# Mutating a nanobody against a bacterial DUF4160 protein

The target is a bacterial DUF4160 domain-containing protein, possibly just one domain of it.

Target sequence: MPTVLRIGPYRFYFYGHDLIDEPPHVHVDRDDLSAKFWLNPIALASNLGFNARELRKIEKVVREHQTQLLERWYKEYGHATGSTS

The binder is a 124-residue nanobody, starting as: QVQLVESGGGLVQAGGSLKVSCAASGRTENIYAMAWFRQAPGKEREFVSGIYWDGITVYADSVKGRFTISRDNTKNTVSLQMDSLKPEDTAVYYCAAFLLLSATPTTRKSKSYWGQGTQVTVSS

Structure prediction before any mutation:
């Protein structure tokens, strides 16, 4: 799970196996907390432990970097479509 | 099922311009994005550019500022305008369409459809 973006305490990353059969999304963690956000439109998909205030902060970061995250998603998608499954 | 037909490929001199287009037909109502990928001989397929139905456009770093993706709002057709072409842009350009198969707030599934590709050759 390579880190795609790190902002402050937050690590943003993709799971390689999700690239093929899901629309673009990003996983975020801090310590033992994690969440998943869809990238277009941006929406919370899942949350493990973040409170509402922190989720709004993370969503702001995702909105600010949406284009970068989408571009990186499709870059990784191109690599993954050459993989065996 | 969706069918994609690319057109507009060809031979062009370095520094020149070329426009490729992709028309989607069939069950197109769930397409949320279309994109261009390219593959040169002996290389992995790489992302070039994409466009979402809400208008967001994305580009690989290697083509930013030179390529422009656009969509015909009345048709499921996307085009890629390629300017300032370089020999390293030589590749087969594939159109892809991404369809949302199912969606709940927590679970979404996607499927891709691909065209046969159109050759773009940039001579020096």
């Amino acid at each position: 799970m390579p880190t795609v973006l790190r902002i402050g305490p937050y690590r943003f990353y993709f799971y390689g196996h999700d690239l093929i059969d899901e629309p673009p999304h990003v996983h975020v963690d801090r310590d033992d907390l994690s969440a998943k956000f869809w990238l277009n439109p941006i929406a919370l998909a899942s949350n493990l432990g973040f409170n509402a205030r922190e989720l709004r902060k993370i969503e702001k970061v995702v909105r600010e970097h949406q284009t970068q995250l989408l571009e990186r998603w499709y870059k990784e998608y191109g690599h993954a479509t050459g993989s065996t499954s | 099922q969706v069918q994609l037909v690319e057109s507009g490929g060809g031979l062009v001199q370095a520094g020149g311009s070329l426009k490729v287009s992709c028309a989607a037909s069939g069950r197109t109502e769930n397409i949320y994005a279309m994109a261009w990928f390219r593959q040169a001989p002996g290389k992995e397929r790489e992302f070039v550019s994409g466009i979402y139905w809400d208008g967001i456009t994305v580009y690989a770093d290697s083509v930013k500022g030179r390529f422009t993706i656009s969509r015909d709002n009345t048709k499921n057709t996307v085009s890629l305008q390629m300017d300032s072409l370089k020999p390293e842009d030589t590749a087969v350009y594939y159109c892809a369409a991404f369809l949302l198969l199912s969606a709940t707030p927590t679970t979404r599934k996607s499927k891709s459809y691909w065209g046969q590709g159109t050759q773009v050759t940039v001579s020096s």

The site combines a helical stretch of the target (including L70, E71, Y74 and Y77), a loop running through D21, E22, P23 and P24, and a patch around W38 and N40. Numbering is sequential along each chain, with no antibody scheme. All structures and binding effects here are computed predictions, not measurements. Each design mutates the best one so far, called the incumbent.

1. What does R108F do to binding? It sharply weakens predicted binding. In the binder's CDR3 loop, R108 rests against the target's P23 and W38. Phenylalanine might seem a natural match for those rings, but it gives up arginine's charge and flexibility, and the variant cannot be placed on the target with confidence.

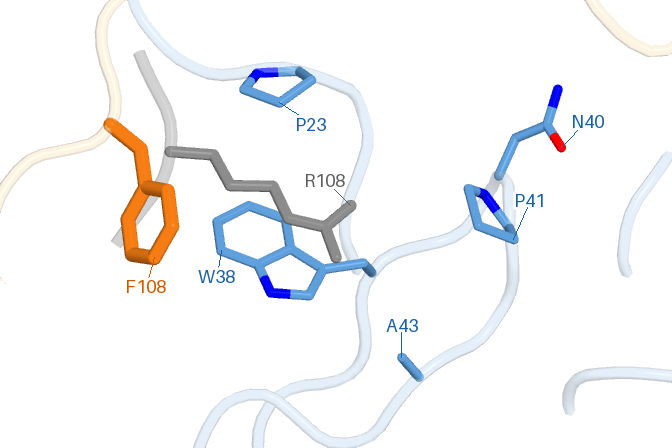
R108F laid onto the earlier pose, with the old side chain gray, the new one orange, and target residues including P23 and W38 blue. Throughout, dashed lines are the polar contacts of just the one model drawn; the text follows the consensus of the predictions, so the two can differ.

2. Does R108W give the target a stronger partner than the incumbent? No, a far weaker one is predicted. Tryptophan offers a larger ring system to the target's P23 and W38, yet again no reliable complex emerges. Aromatic surface seems a poor substitute for arginine here.

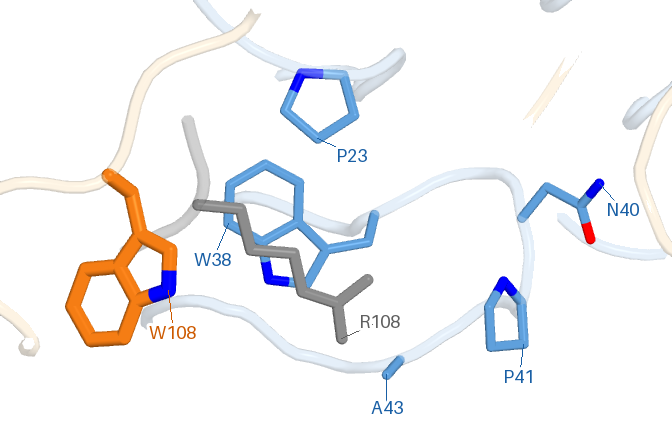
R108W laid onto the earlier pose, near target P23, W38 and N40.

3. What's the likely effect of Y32S? A large loss in predicted binding. Y32, in the binder's CDR1, lies against the target's P23 and P24, and with serine the binding arrangement becomes uncertain. Aromatic rings pair well with proline, and serine is probably too small to cover this surface.

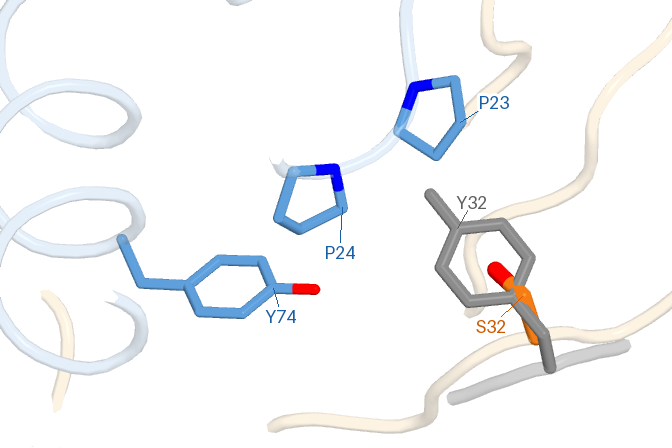
Y32S laid onto the earlier pose, near target P23, P24 and Y74.

4. Is the I56L variant worse at binding than the incumbent? No, it's predicted to be better. I56 in CDR2 only grazes the target's N40, Q66 and L70, whereas leucine settles against Q66. Moving the branch one carbon away from the backbone may improve the fit without adding bulk. I56L is carried forward.

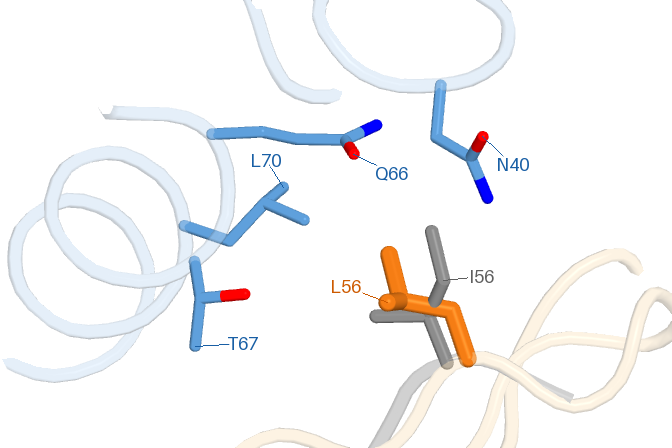
I56L beside target N40, Q66, T67 and L70.

5. What does F98I do to binding? It greatly weakens modelled binding. F98 in CDR3 presses against the target's Y74 and Y77, while isoleucine only brushes Y74. Elsewhere, binder Y52 leaves target N40, and binder Y32, W53 and L100 pick up contacts. These apparently cannot make up for a ring that reaches both tyrosines.

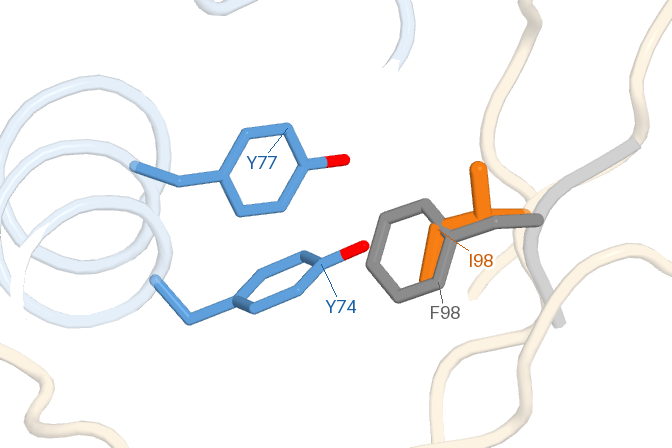
F98I beside target Y74 and Y77.

6. Does R108V make the nanobody a stronger partner? No, it is predicted to be much weaker. With a short, branched side chain replacing the arginine that meets target P23 and W38, no dependable pose is found. Small and large hydrophobic replacements fare alike, suggesting that arginine's reach, its charge or both matter.

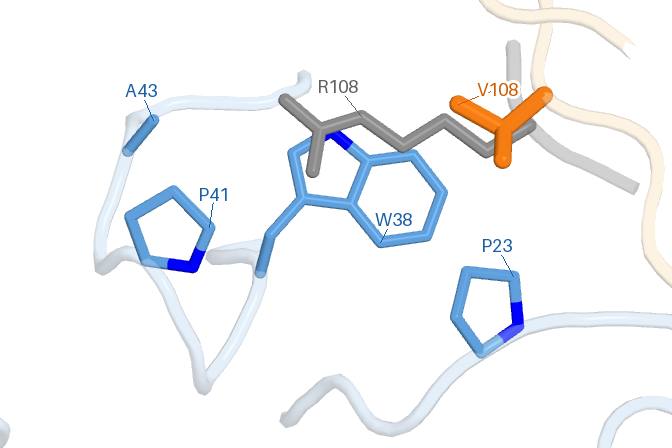
R108V laid onto the earlier pose, near target P23, W38, P41 and A43.

7. What's the likely effect of Y52F? A gain in predicted binding. Y52 in CDR2 sits against the target's N40, L70 and Y74 and hydrogen-bonds to Y74. Phenylalanine keeps the packing and drops the bond. Burying a hydroxyl means stripping away its water, and perhaps this bond does not repay that cost. The incumbent now carries I56L and Y52F.

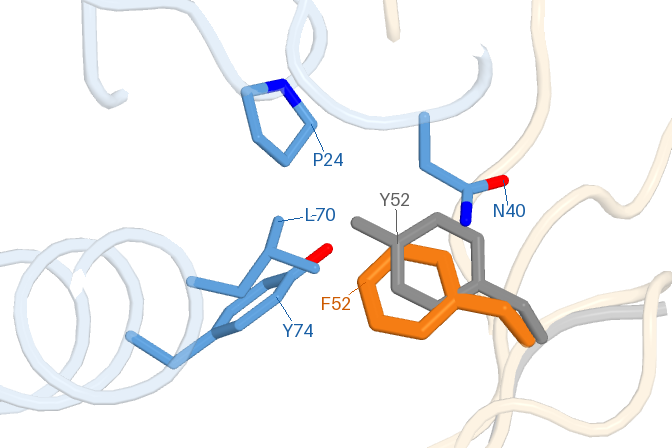
Y52F among target P24, N40, L70 and Y74.

8. Is the S110T variant worse at binding than the incumbent? No, their predicted binding is comparable. S110 in CDR3 touches the target's E22 and P23, and its backbone hydrogen-bonds to that of target D21. Threonine preserves all this and adds packing against D21, to no clear benefit. Serine stays.

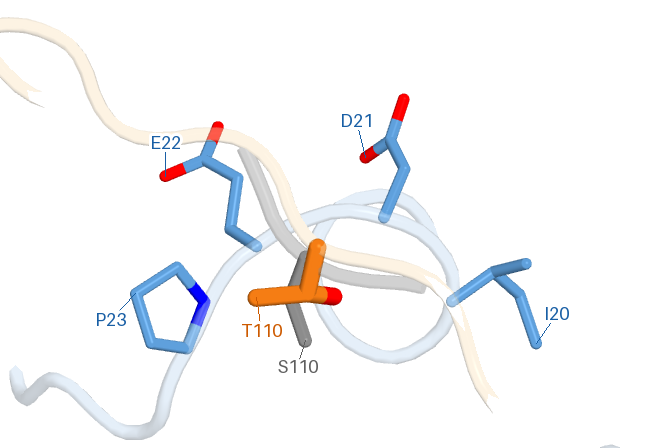
S110T beside target I20, D21, E22 and P23.

9. What does Y59N do to binding? Nothing notable; predicted binding holds steady. This CDR2 position makes a backbone hydrogen bond with the target's E71, and asparagine retains it. The ring appears to add little, and the incumbent is unchanged.

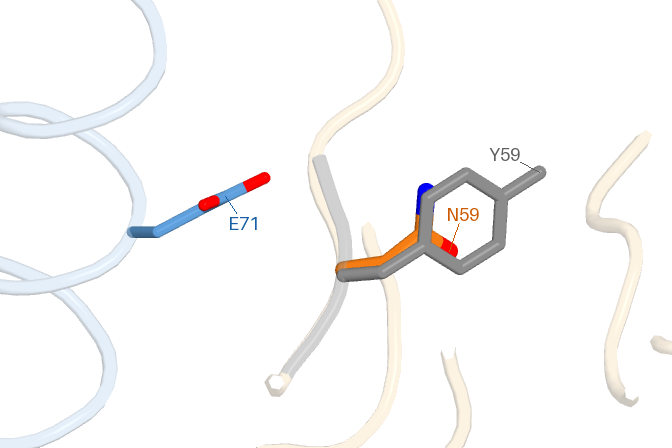
Y59N beside target E71.

10. Does E29S give the target a stronger partner? No, an equivalent one is predicted. Neither glutamate nor serine at this CDR1 position makes lasting contact with the target, which probably explains why removing the charge matters so little. The mutation is not kept.

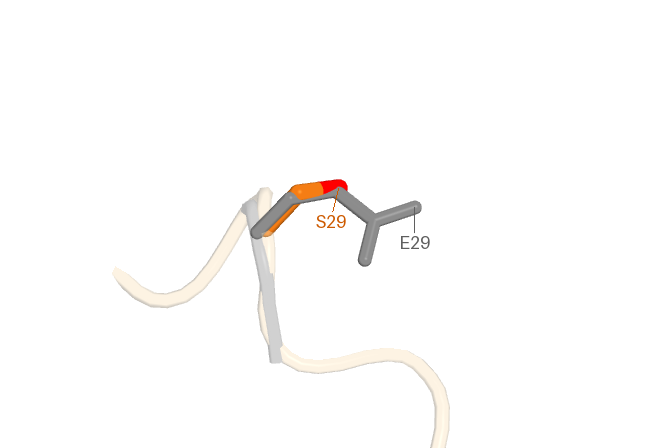
E29S, with no target residue close enough to draw.

11. What's the likely effect of V58N? A loss in computed binding. V58 in CDR2 nestles against the target's T67, L70 and E71. Asparagine gains a hydrogen bond to the E71 backbone but lets go of T67. Binder L56 also parts from target Q66, and binder K109 loses its salt bridge to target D21. A compact nonpolar group seems to suit this helix face better than an amide.

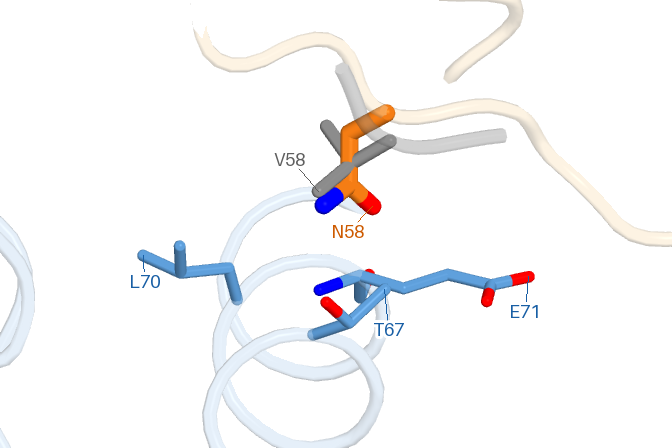
V58N beside target T67, L70 and E71.

12. Is the S110F variant worse at binding than the incumbent? Yes, it's predicted to be worse. Phenylalanine keeps the backbone bond to target D21 and extends the packing from E22 and P23 to P24. However, binder Y32 trades target P23 for N40, binder L56 loses target Q66, and binder S112 loses its hydrogen bond to target Y77. Since threonine is tolerated, the ring's bulk may be displacing its neighbours.

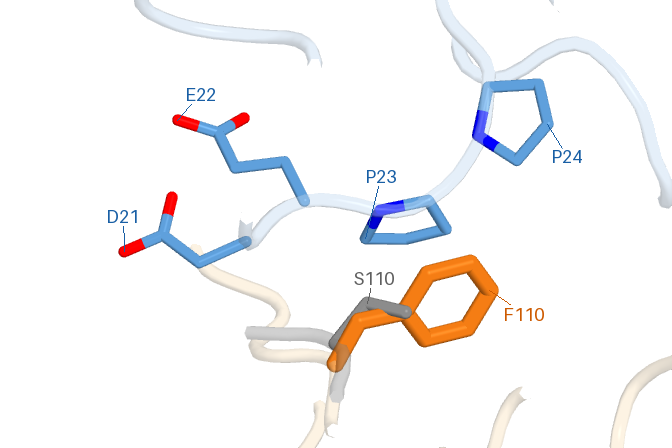
S110F beside target D21, E22, P23 and P24.

13. What does Y59H do to binding? Modelled binding stays about the same. Like tyrosine and asparagine, histidine maintains the backbone hydrogen bond with target E71, supporting the idea that the side chain is secondary here. The incumbent keeps Y59.

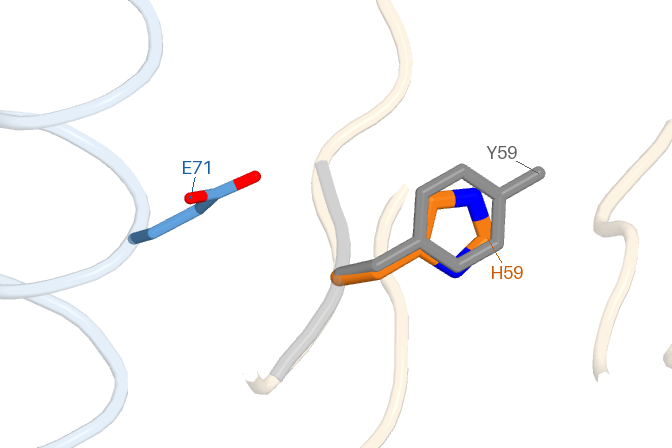
Y59H beside target E71.

14. Does S112L give the target a stronger partner than the incumbent? No, a weaker one is expected. S112 in CDR3 hydrogen-bonds to the target's Y77, and leucine swaps that bond for packing. Binder W114 loses its own contact with Y77, and the salt bridge from binder K109 to target D21 disappears. Leucine may crowd the tyrosine, a cost that new interactions with target H79 and P24 do not seem to offset.

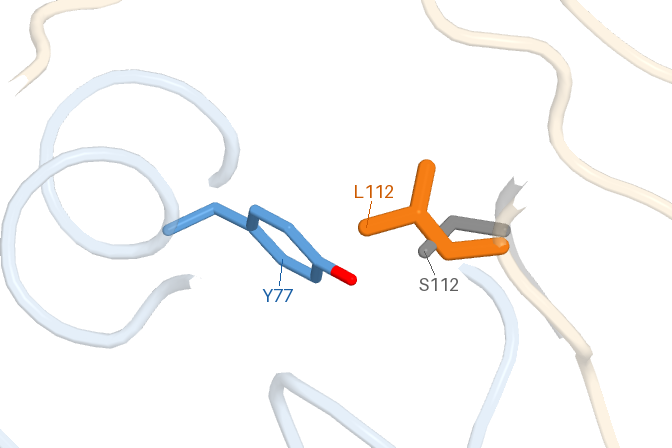
S112L beside target Y77.

15. What's the likely effect of L56F? A drop in predicted binding. Leucine leans on the target's Q66, while phenylalanine also reaches T67 and L70. Meanwhile, the backbone bond with target E71 passes from binder Y59 to D61, and binder K109 loses its salt bridge to target D21. The larger ring may gain local contact by shifting the rest of the interface.

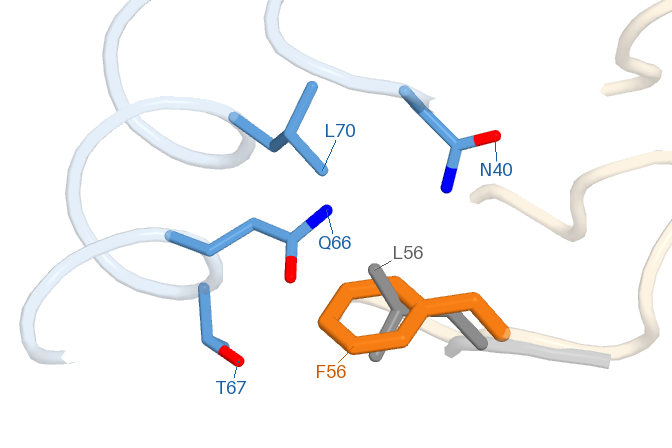
L56F beside target N40, Q66, T67 and L70.

16. Is the W53P variant worse at binding than the incumbent? No, the predictions are comparable. Neither residue at this CDR2 position consistently touches the target. The neighbouring binder D54 loses its hydrogen bond to target N40, possibly because proline constrains the loop, but at little apparent cost. W53 stays.

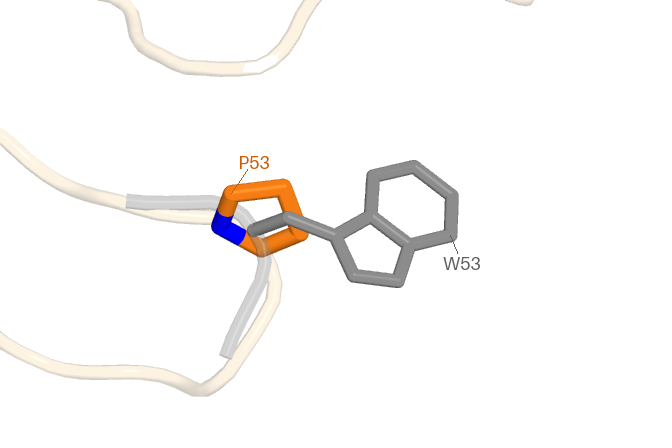
W53P, with no target residue close enough to draw.

17. What does A33R do to binding? It severely weakens predicted binding. A33 in CDR1 just skims the target's Y74, whereas arginine hydrogen-bonds to it and presses on both Y74 and P24. Binder V58 also gains contact with Y74, but binder F98 loses it, and binder S112 loses its bond to target Y77. A long, charged side chain probably disrupts the fit around these tyrosines.

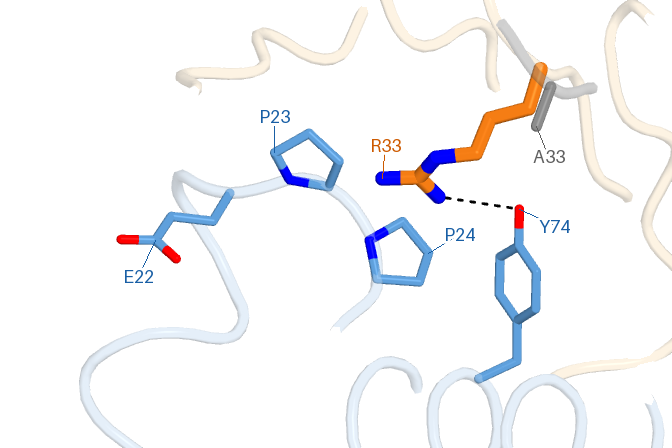
A33R among target E22, P23, P24 and Y74.

The best design overall carries I56L and Y52F, and its predicted binding is far better than that of the starting nanobody. Its interface is modelled with confidence.

Final sequence: QVQLVESGGGLVQAGGSLKVSCAASGRTENIYAMAWFRQAPGKEREFVSGIFWDGLTVYADSVKGRFTISRDNTKNTVSLQMDSLKPEDTAVYYCAAFLLLSATPTTRKSKSYWGQGTQVTVSS

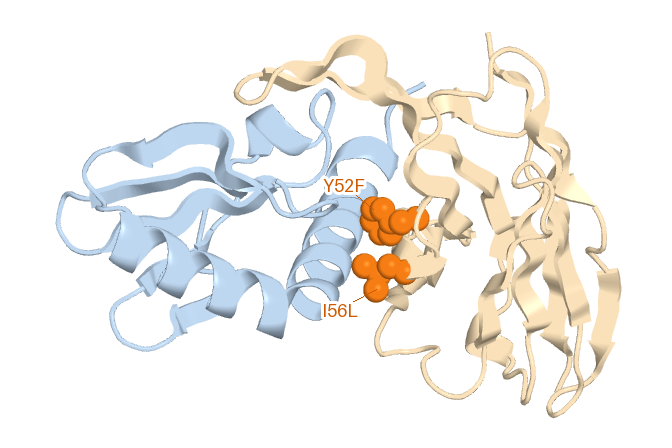
The whole final complex, with the target pale blue, the binder pale orange, and the I56L and Y52F side chains as orange spheres.

So what does this target want from a binder? Along its helical stretch, the predictions favor well-fitted nonpolar side chains: binder F52 against target L70 and Y74, F98 against Y74 and Y77, L56 against Q66, and V58 against T67, L70 and E71. Around the target's P23, P24 and W38, they favor keeping the binder's aromatic Y32 and long, positive R108. They also favor small residues at binder positions 33, 110 and 112: alanine at 33, serine or threonine at 110, and a hydrogen-bonding serine at 112. Binder positions 29, 53 and 59 tolerate the mutations tried.

The predictions argue against hydrophobic replacements at binder position 108, removing the ring at 32 or 98, a polar amide at 58, and bulky additions at 33, 56, 110 or 112. Several designs with weaker predicted binding gain a local contact while losing others, often the salt bridge from binder K109 to target D21, so weigh each new contact against what it disturbs.